# Editing an antibody against a thioredoxin family protein from Oceanispirochaeta

The surface this antibody covers has two contrasting parts: a largely nonpolar helical patch, and a run of arginines with a phenylalanine close by. It belongs to a thioredoxin family protein from Oceanispirochaeta, possibly one domain of a longer chain. Nothing here is measured in a lab; every structure and outcome is a computed prediction.

Target: MIKLTELNDNESLKAMEHGDFSEEILNSAPYVIVIMTQSWCPDWIAQRSVLATMTGRDDLKVYYLEYDKKEYRSDFTYFKETNFSNSLIPYLRYYKNGKFEIDNNFGSRRRINNWLKA

Starting antibody Fv: VH: QVQLQQSGPGLVKPSQTLSLTCGISGDSISGVEVYWNWLRQSPSRGLEWLGRTFVYLIQVNDYAVSMKSRITINPDTSRNQFSLQLNSVTPEDTAVYYCARRVLEPPEDDDDDGDVWGRGTLVTVSS VL: QSVLTQPPSASGTPGQRVTISCSGSSSYISKIDINWYQQVPGKPPKLLIYYDDERPSGVSDRFSGSKSGTSASLAISGLQSEDEADYYCEALPSGDFDIVFGGGTKLTVL

Backbone model:
């Protein structure tokens, strides 16, 4: 299974301050996905299920943040919608070797596998 | 094999409530990656999505903006079914109504049926 | 809504390749996923293409989807008489957006 790592609050706060996730996060593996979402969202529940059914890889790290549960919810919502121009959830950003490549609002098995293959 | 069986009256008078039920066999209504939808089709408006319910850990309903004030979709986990209620109908609500199991990602093999639609129920709104 | 526009009809002869378009504003089309459905008379719609260009298991590789700019396209190669049906595109946004269908295209096989 592809395992999920929760972003800690310090990393979320740094992202808001600097406009994107830190090099510590984005260089933690050759392939990094960061998922910004809310805990109640059905598409997010489904997204967890997709990742749980996919074979894990040492070259991929997937981070998530359920920002509806955080004191900084309003600030993070503003950051996501203004800096990333996306008001939908879940919101997935895909990085290769620390560089942003693609984003979407649902990472199906086919989409993720195609991105990893490319 | 997943099958959907629709039931409900085919004739409803204006201002009354349209009420339909969709029974599910071969699957549980409480499923991840699956939405349970109501749609309709008429010659004048074509296919229209009305709303959906998601029932896994929590219940979340989404309704079309044009329908929000009049529509209710109710899952019933004990009977493995979900219903549509549309209040204050007019002749413009005359259509074939479909319930549908719709998946976020169709399966690559035969282990899951993917999308499944009911046969449709013609509902006529007339005096 | 009239967000997605399809030609009302299309035609071809057996063996030909036909395309059916589904048009919208560039800003809308670039943000959403497009599905395609086939509806044979008297039956409910059947999914042909999802996420712009992916085929479900059991759908012939004669059907393909693409999306660019202001439109999405369904292509049918090696046209057969049983391809005569109505075809609908669907915008399937994630989150709180409405699901919207195009007006449909009636394909006639001559």

Numbering runs sequentially along each chain. Antibody residues are labelled VH or VL, and unlabelled residues are the target's.

At the start, VH CDR-H1 and CDR-H2 cover Trp40, Pro42, Ile45, Ala46 and Ser49, while CDR-H3 and VL meet Phe106, Arg109, Arg110 and Arg111. Each trial is compared with the baseline, the best design up to that point.

## Trial 1: VL P93D

VL P93D comes out ahead in the prediction and becomes the baseline. Neither proline nor aspartate at this CDR-L3 position keeps a steady hold on the target, so contacts don't explain the gain.

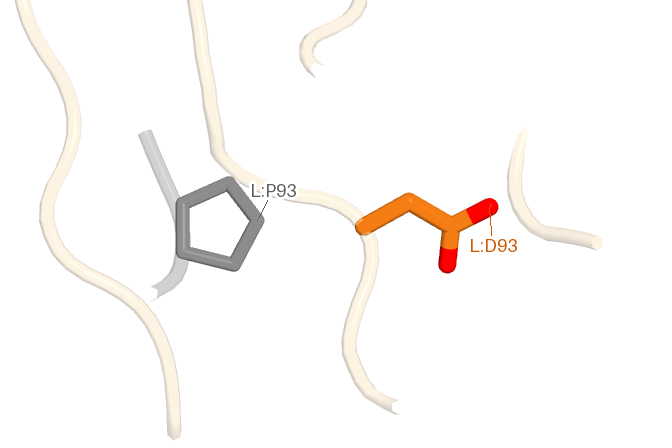
VL P93D, with the old side chain in gray and the new in orange; target residues, blue in these close-ups, are too distant to appear. Only one of the repeated predictions is pictured each time, with dashes for its possible hydrogen bonds; the discussion ignores those that don't recur across predictions.

## Trial 2: VH Y35F + E105D

VH Y35F + E105D is predicted to weaken binding. In CDR-H1, VH Phe35 still rests on Pro42 and adds Ala46, but lacks the hydroxyl that hydrogen-bonded to Asp43. In CDR-H3, VH Glu105 had a salt bridge with Arg109 and hydrogen bonds to the backbone of Arg109 and Arg110. The shorter aspartate pairs with Arg110 and Arg111 instead, and the antibody shifts on the target. Either edit could be responsible, and neither is kept.

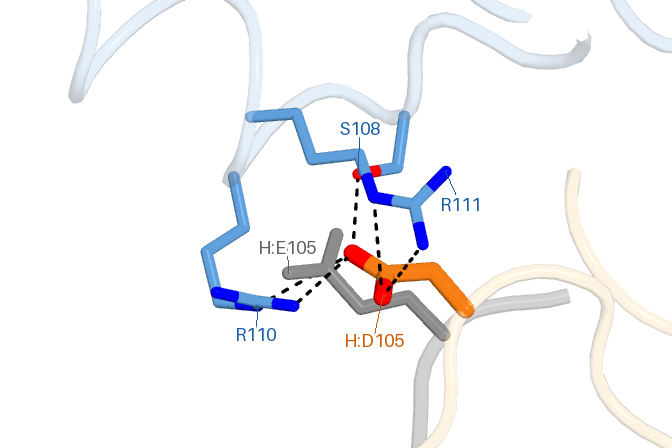
VH E105D with Ser108, Arg110 and Arg111, the old antibody overlaid on the new pose.

## Trial 3: VH E105M

VH E105M is expected to reduce affinity sharply. Methionine lies against Val50 and Phe106, giving up the glutamate's salt bridge and backbone hydrogen bonds. VH Glu33 loses its own bridge to Arg109 too. Nonpolar contact seems a poor substitute for an acid at the start of this positively charged helix, and the glutamate stays.

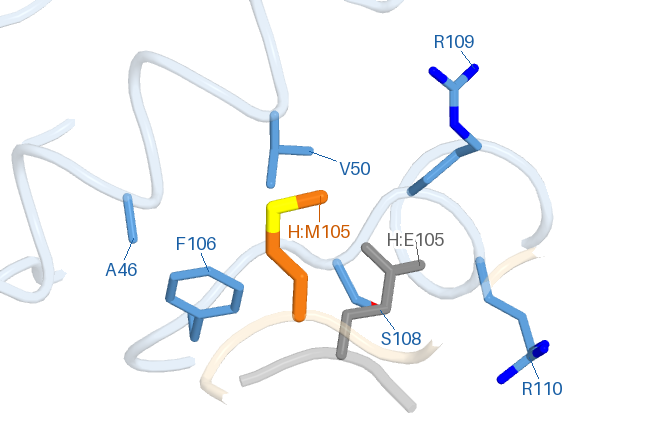
VH E105M among Ala46, Val50, Phe106, Ser108, Arg109 and Arg110.

## Trial 4: VL K31W + D33Q

The CDR-L1 pair VL K31W + D33Q falls far behind in the prediction. Where lysine only grazed the target, VL Trp31 sits against Ser85 and Ser87 and hydrogen-bonds to the Ser85 backbone. Neutral VL Gln33, however, gives up the aspartate's salt bridge with Arg111, and VH loses bonds to Arg109. The lost charge pairs may outweigh the tryptophan's contacts. Both edits are dropped.

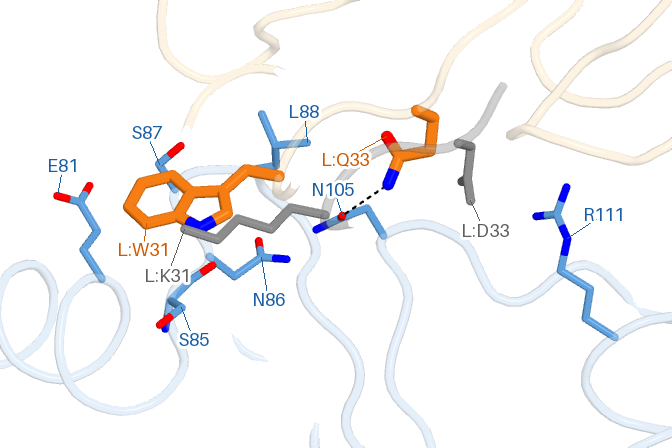
VL K31W + D33Q, with target residues including Ser85, Ser87, Leu88, Asn105 and Arg111.

## Trial 5: VL K31S + L92W

VL K31S + L92W is expected to hurt badly. VL Ser31 only brushes Asn105, even less contact than the lysine had. In CDR-L3, VL Leu92 lay against Leu88, whereas the bulkier tryptophan finds no lasting partner. Elsewhere, VH Glu105 and VL Glu54 each lose a bond to Arg110. The tryptophan may fit poorly, though the pair leaves that uncertain. The baseline stands.

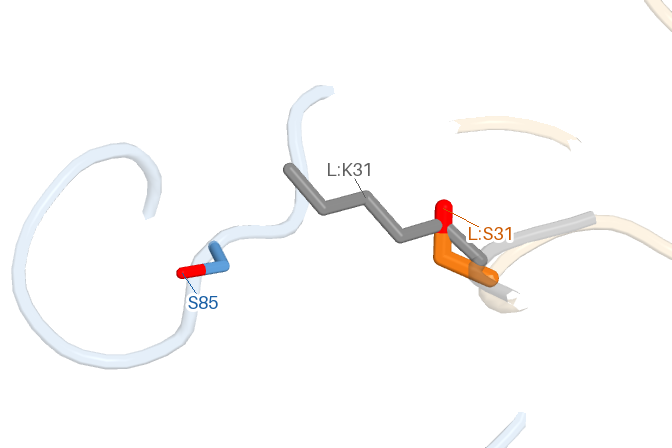
VL K31S beside Ser85.

## Trial 6: VH F54M + L104I

With VH F54M + L104I, binding is predicted to weaken greatly. In CDR-H2, VH Phe54 covered Pro42 and Ile45, but methionine reaches only Pro42, and nearby VH Ile58 also leaves Ile45. In CDR-H3, VH Ile104 keeps the leucine's contacts with Asp43 and Phe106 and adds Pro42 and Ala46, while VH Glu108 loses its salt bridge to Arg110. Uncovering Ile45 is one plausible cost. The pair is set aside.

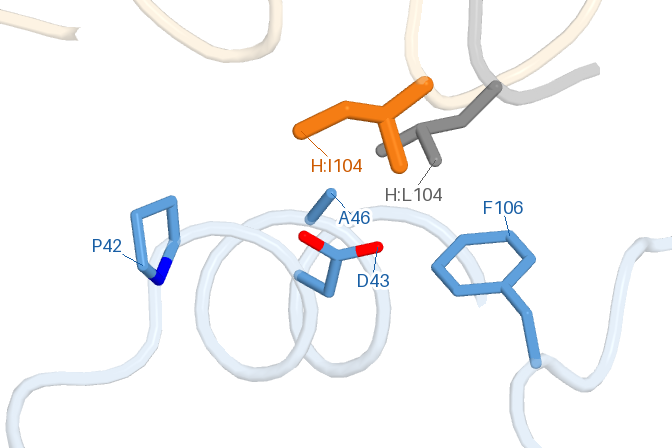
VH L104I with Pro42, Asp43, Ala46 and Phe106.

## Trial 7: VL F97Y

VL F97Y leaves predicted affinity about level. Tyrosine in this CDR-L3 position settles on Leu88, which the phenylalanine touches in the starting model but not reliably in this baseline. Either ring appears acceptable, and phenylalanine is retained.

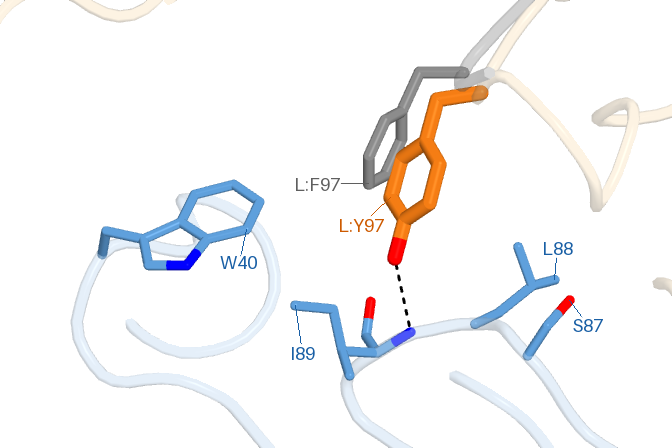
VL F97Y near Trp40, Ser87, Leu88 and Ile89.

## Trial 8: VH E33L + E105D

VH E33L + E105D is expected to enhance affinity, and both edits join the baseline. In CDR-H1, VH Leu33 keeps the glutamate's contact with Ala46 but gives up its salt bridge to Arg109. VH Asp105 preserves the salt bridge and backbone hydrogen bond to Arg109, loses the hydrogen bond to Arg110 and gains contact with Val50.

Leucine may suit the nonpolar Ala46, with one acid sufficing for Arg109. The same aspartate belonged to a losing pair in trial 2, so it cannot be credited alone.

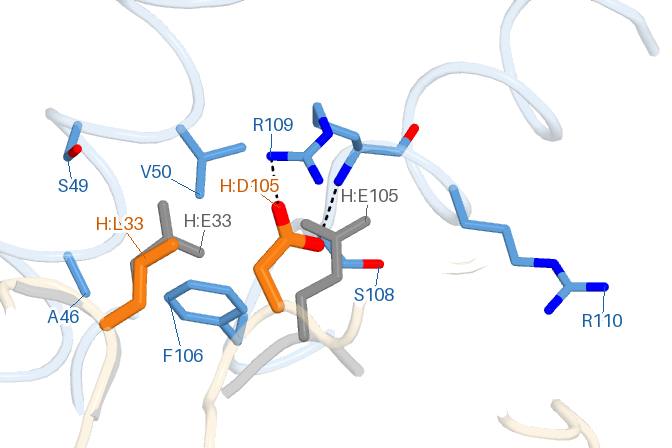
VH E33L + E105D, with target residues including Ala46, Val50, Ser108 and Arg109.

## Trial 9: VH V32I + I58F

VH V32I + I58F comes out behind in the prediction. VH Ile32 touches Ile45 and Ser49 just as valine did. VH Phe58 keeps the isoleucine's contact with Ile45 and adds Trp40, but VH Phe54 comes away from Ile45 and VH Glu108 from Arg110. The larger side chains may crowd their neighbors around Ile45. Neither carries forward.

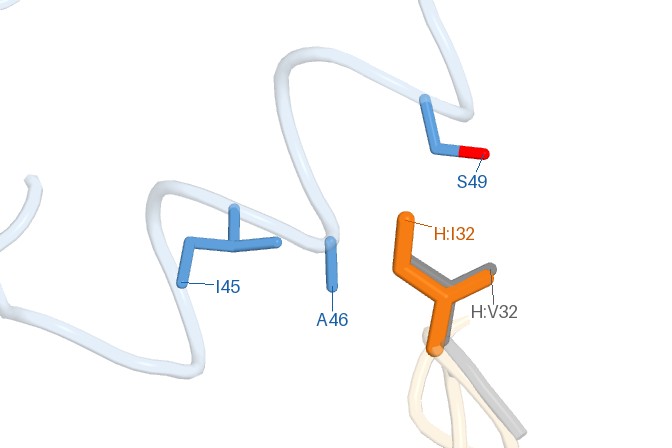
VH V32I against Ile45, Ala46 and Ser49.

## Trial 10: VH G31N + VL D52N

VH G31N + VL D52N is predicted to strengthen binding, making this the new baseline. Neither original residue held the target steadily. VH Asn31, in CDR-H1, still doesn't, and VL Asn52, in CDR-L2, only skims Arg111. Elsewhere, VH Leu104 gains Ala46 and VL Tyr50 hydrogen-bonds to Arg110. The benefit may be indirect, and the edits' shares are unknown.

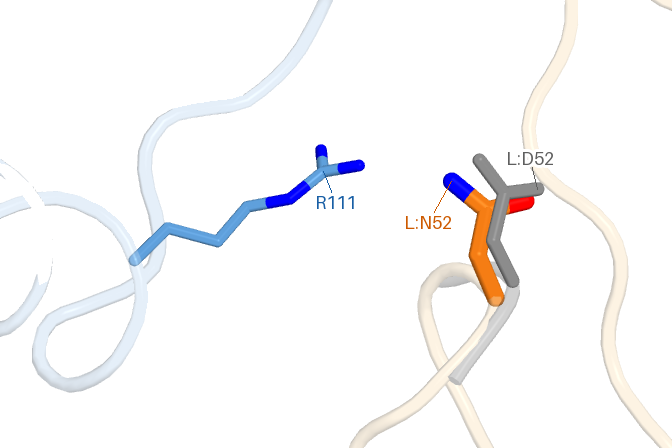
VL D52N near Arg111.

## Trial 11: VH L104D

VH L104D is expected to hurt severely. Leucine nestled among Asp43, Ala46 and Phe106; with aspartate, the prediction cannot place the antibody reliably. Burying a negative charge beside Asp43 while removing nonpolar contact is probably costly. The leucine remains.

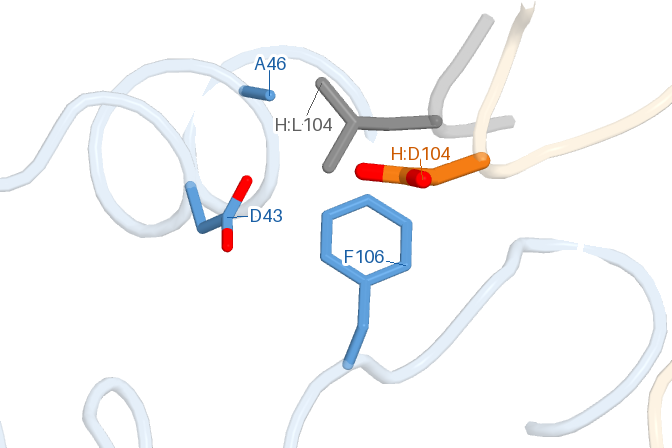
VH L104D with Asp43, Ala46 and Phe106.

## Trial 12: VL Y50F

For VL Y50F, the prediction is essentially a tie. Removing this framework residue's hydroxyl ends its hydrogen bond to Arg110, and phenylalanine makes no stable contact in its place. That bond therefore looks dispensable, and is unlikely to explain trial 10 alone. The baseline keeps tyrosine.

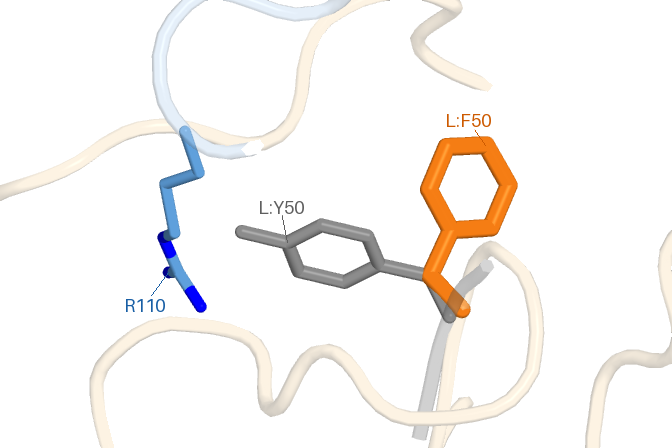
VL Y50F beside Arg110.

## Trial 13: VH D105H + VL Y51A

A large drop in affinity is expected from VH D105H + VL Y51A. VH His105 rests on Phe106, without the aspartate's bonds to Arg109. In CDR-L2, VL Tyr51 lay across Phe106, Ser108 and Arg111, while alanine scarcely reaches Arg111. VH Tyr35 also loses its hydrogen bond to Asp43. New salt bridges from VH Glu108 and VL Asp53 apparently cannot compensate, and both edits are discarded.

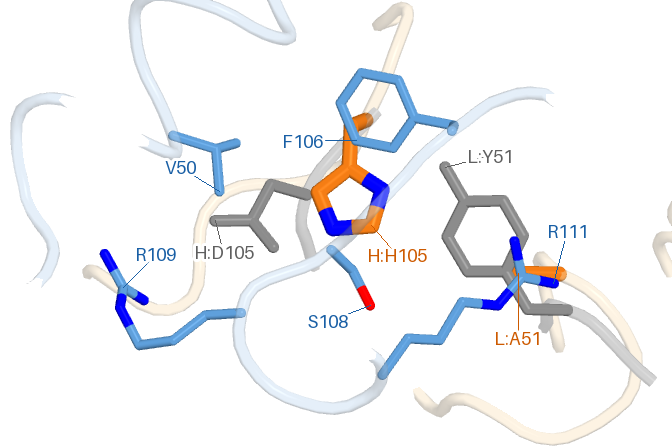
VH D105H + VL Y51A among Val50, Phe106, Ser108, Arg109 and Arg111.

## Trial 14: VH D105T + VL R55S

VH D105T + VL R55S lands well behind in the prediction, by a large margin, and is not adopted. Threonine, like methionine and histidine before it, touches Phe106 and forfeits the bonds to Arg109. In CDR-L2, VL Arg55 made a backbone hydrogen bond to Arg110, which serine merely grazes. The missing acid fits the earlier pattern, although the serine may contribute.

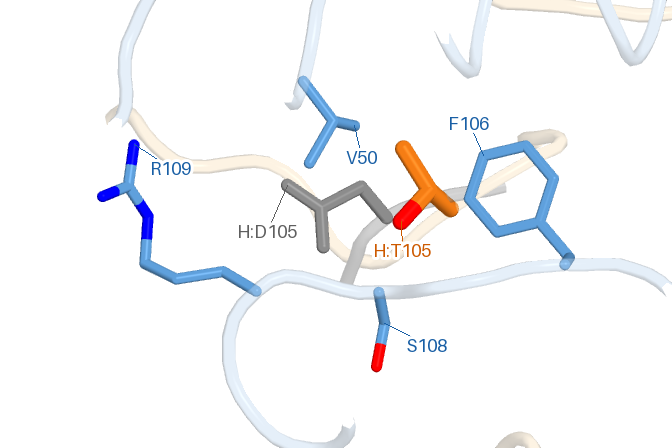
VH D105T with Val50, Phe106, Ser108 and Arg109.

## The final design

The best design is the baseline from trial 10, carrying VH G31N + E33L + E105D and VL D52N + P93D. It comes out far ahead of the start in the prediction, with a confidently modelled interface.

Final antibody Fv: VH: QVQLQQSGPGLVKPSQTLSLTCGISGDSISNVLVYWNWLRQSPSRGLEWLGRTFVYLIQVNDYAVSMKSRITINPDTSRNQFSLQLNSVTPEDTAVYYCARRVLDPPEDDDDDGDVWGRGTLVTVSS VL: QSVLTQPPSASGTPGQRVTISCSGSSSYISKIDINWYQQVPGKPPKLLIYYNDERPSGVSDRFSGSKSGTSASLAISGLQSEDEADYYCEALDSGDFDIVFGGGTKLTVL

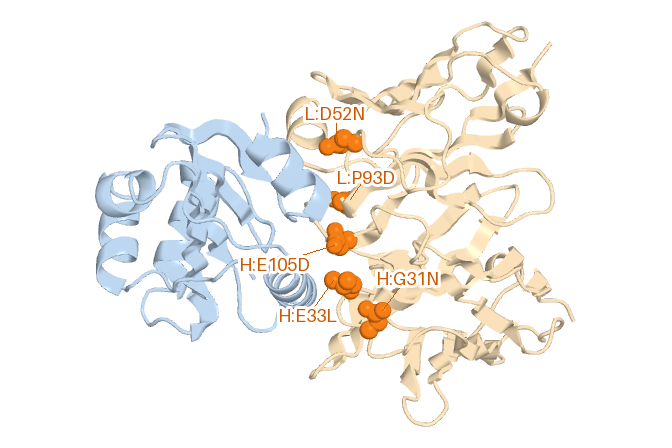
The final complex, with the target pale blue, the antibody pale orange and side chains that differ from the start as orange spheres.

## What this target wants from a binder

The predictions favor an acid at VH 105, positioned to meet both the side chain and backbone of Arg109, and a nonpolar residue at VH 104 between Asp43, Ala46 and Phe106. These positions have the clearest support, since single edits test them.

Paired edits suggest more tentative preferences. Pro42, Ile45 and Ala46 appear to suit close nonpolar cover from VH Val32, Leu33, Phe54 and Ile58, with VH Tyr35 hydrogen-bonding to Asp43. On the other chain, the favored designs keep the VL Tyr51 ring on Phe106, VL Asp33 paired with Arg111 and VL Leu92 against Leu88. Phenylalanine and tyrosine serve about equally at VL 50 and VL 97.

The predictions argue against removing the charge at VH 105 or putting an acid at VH 104, and less firmly against extra bulk around Ile45 or at VL 92. New contacts alone are a poor guide here, since several designs that gain them lose others and are predicted to bind more weakly.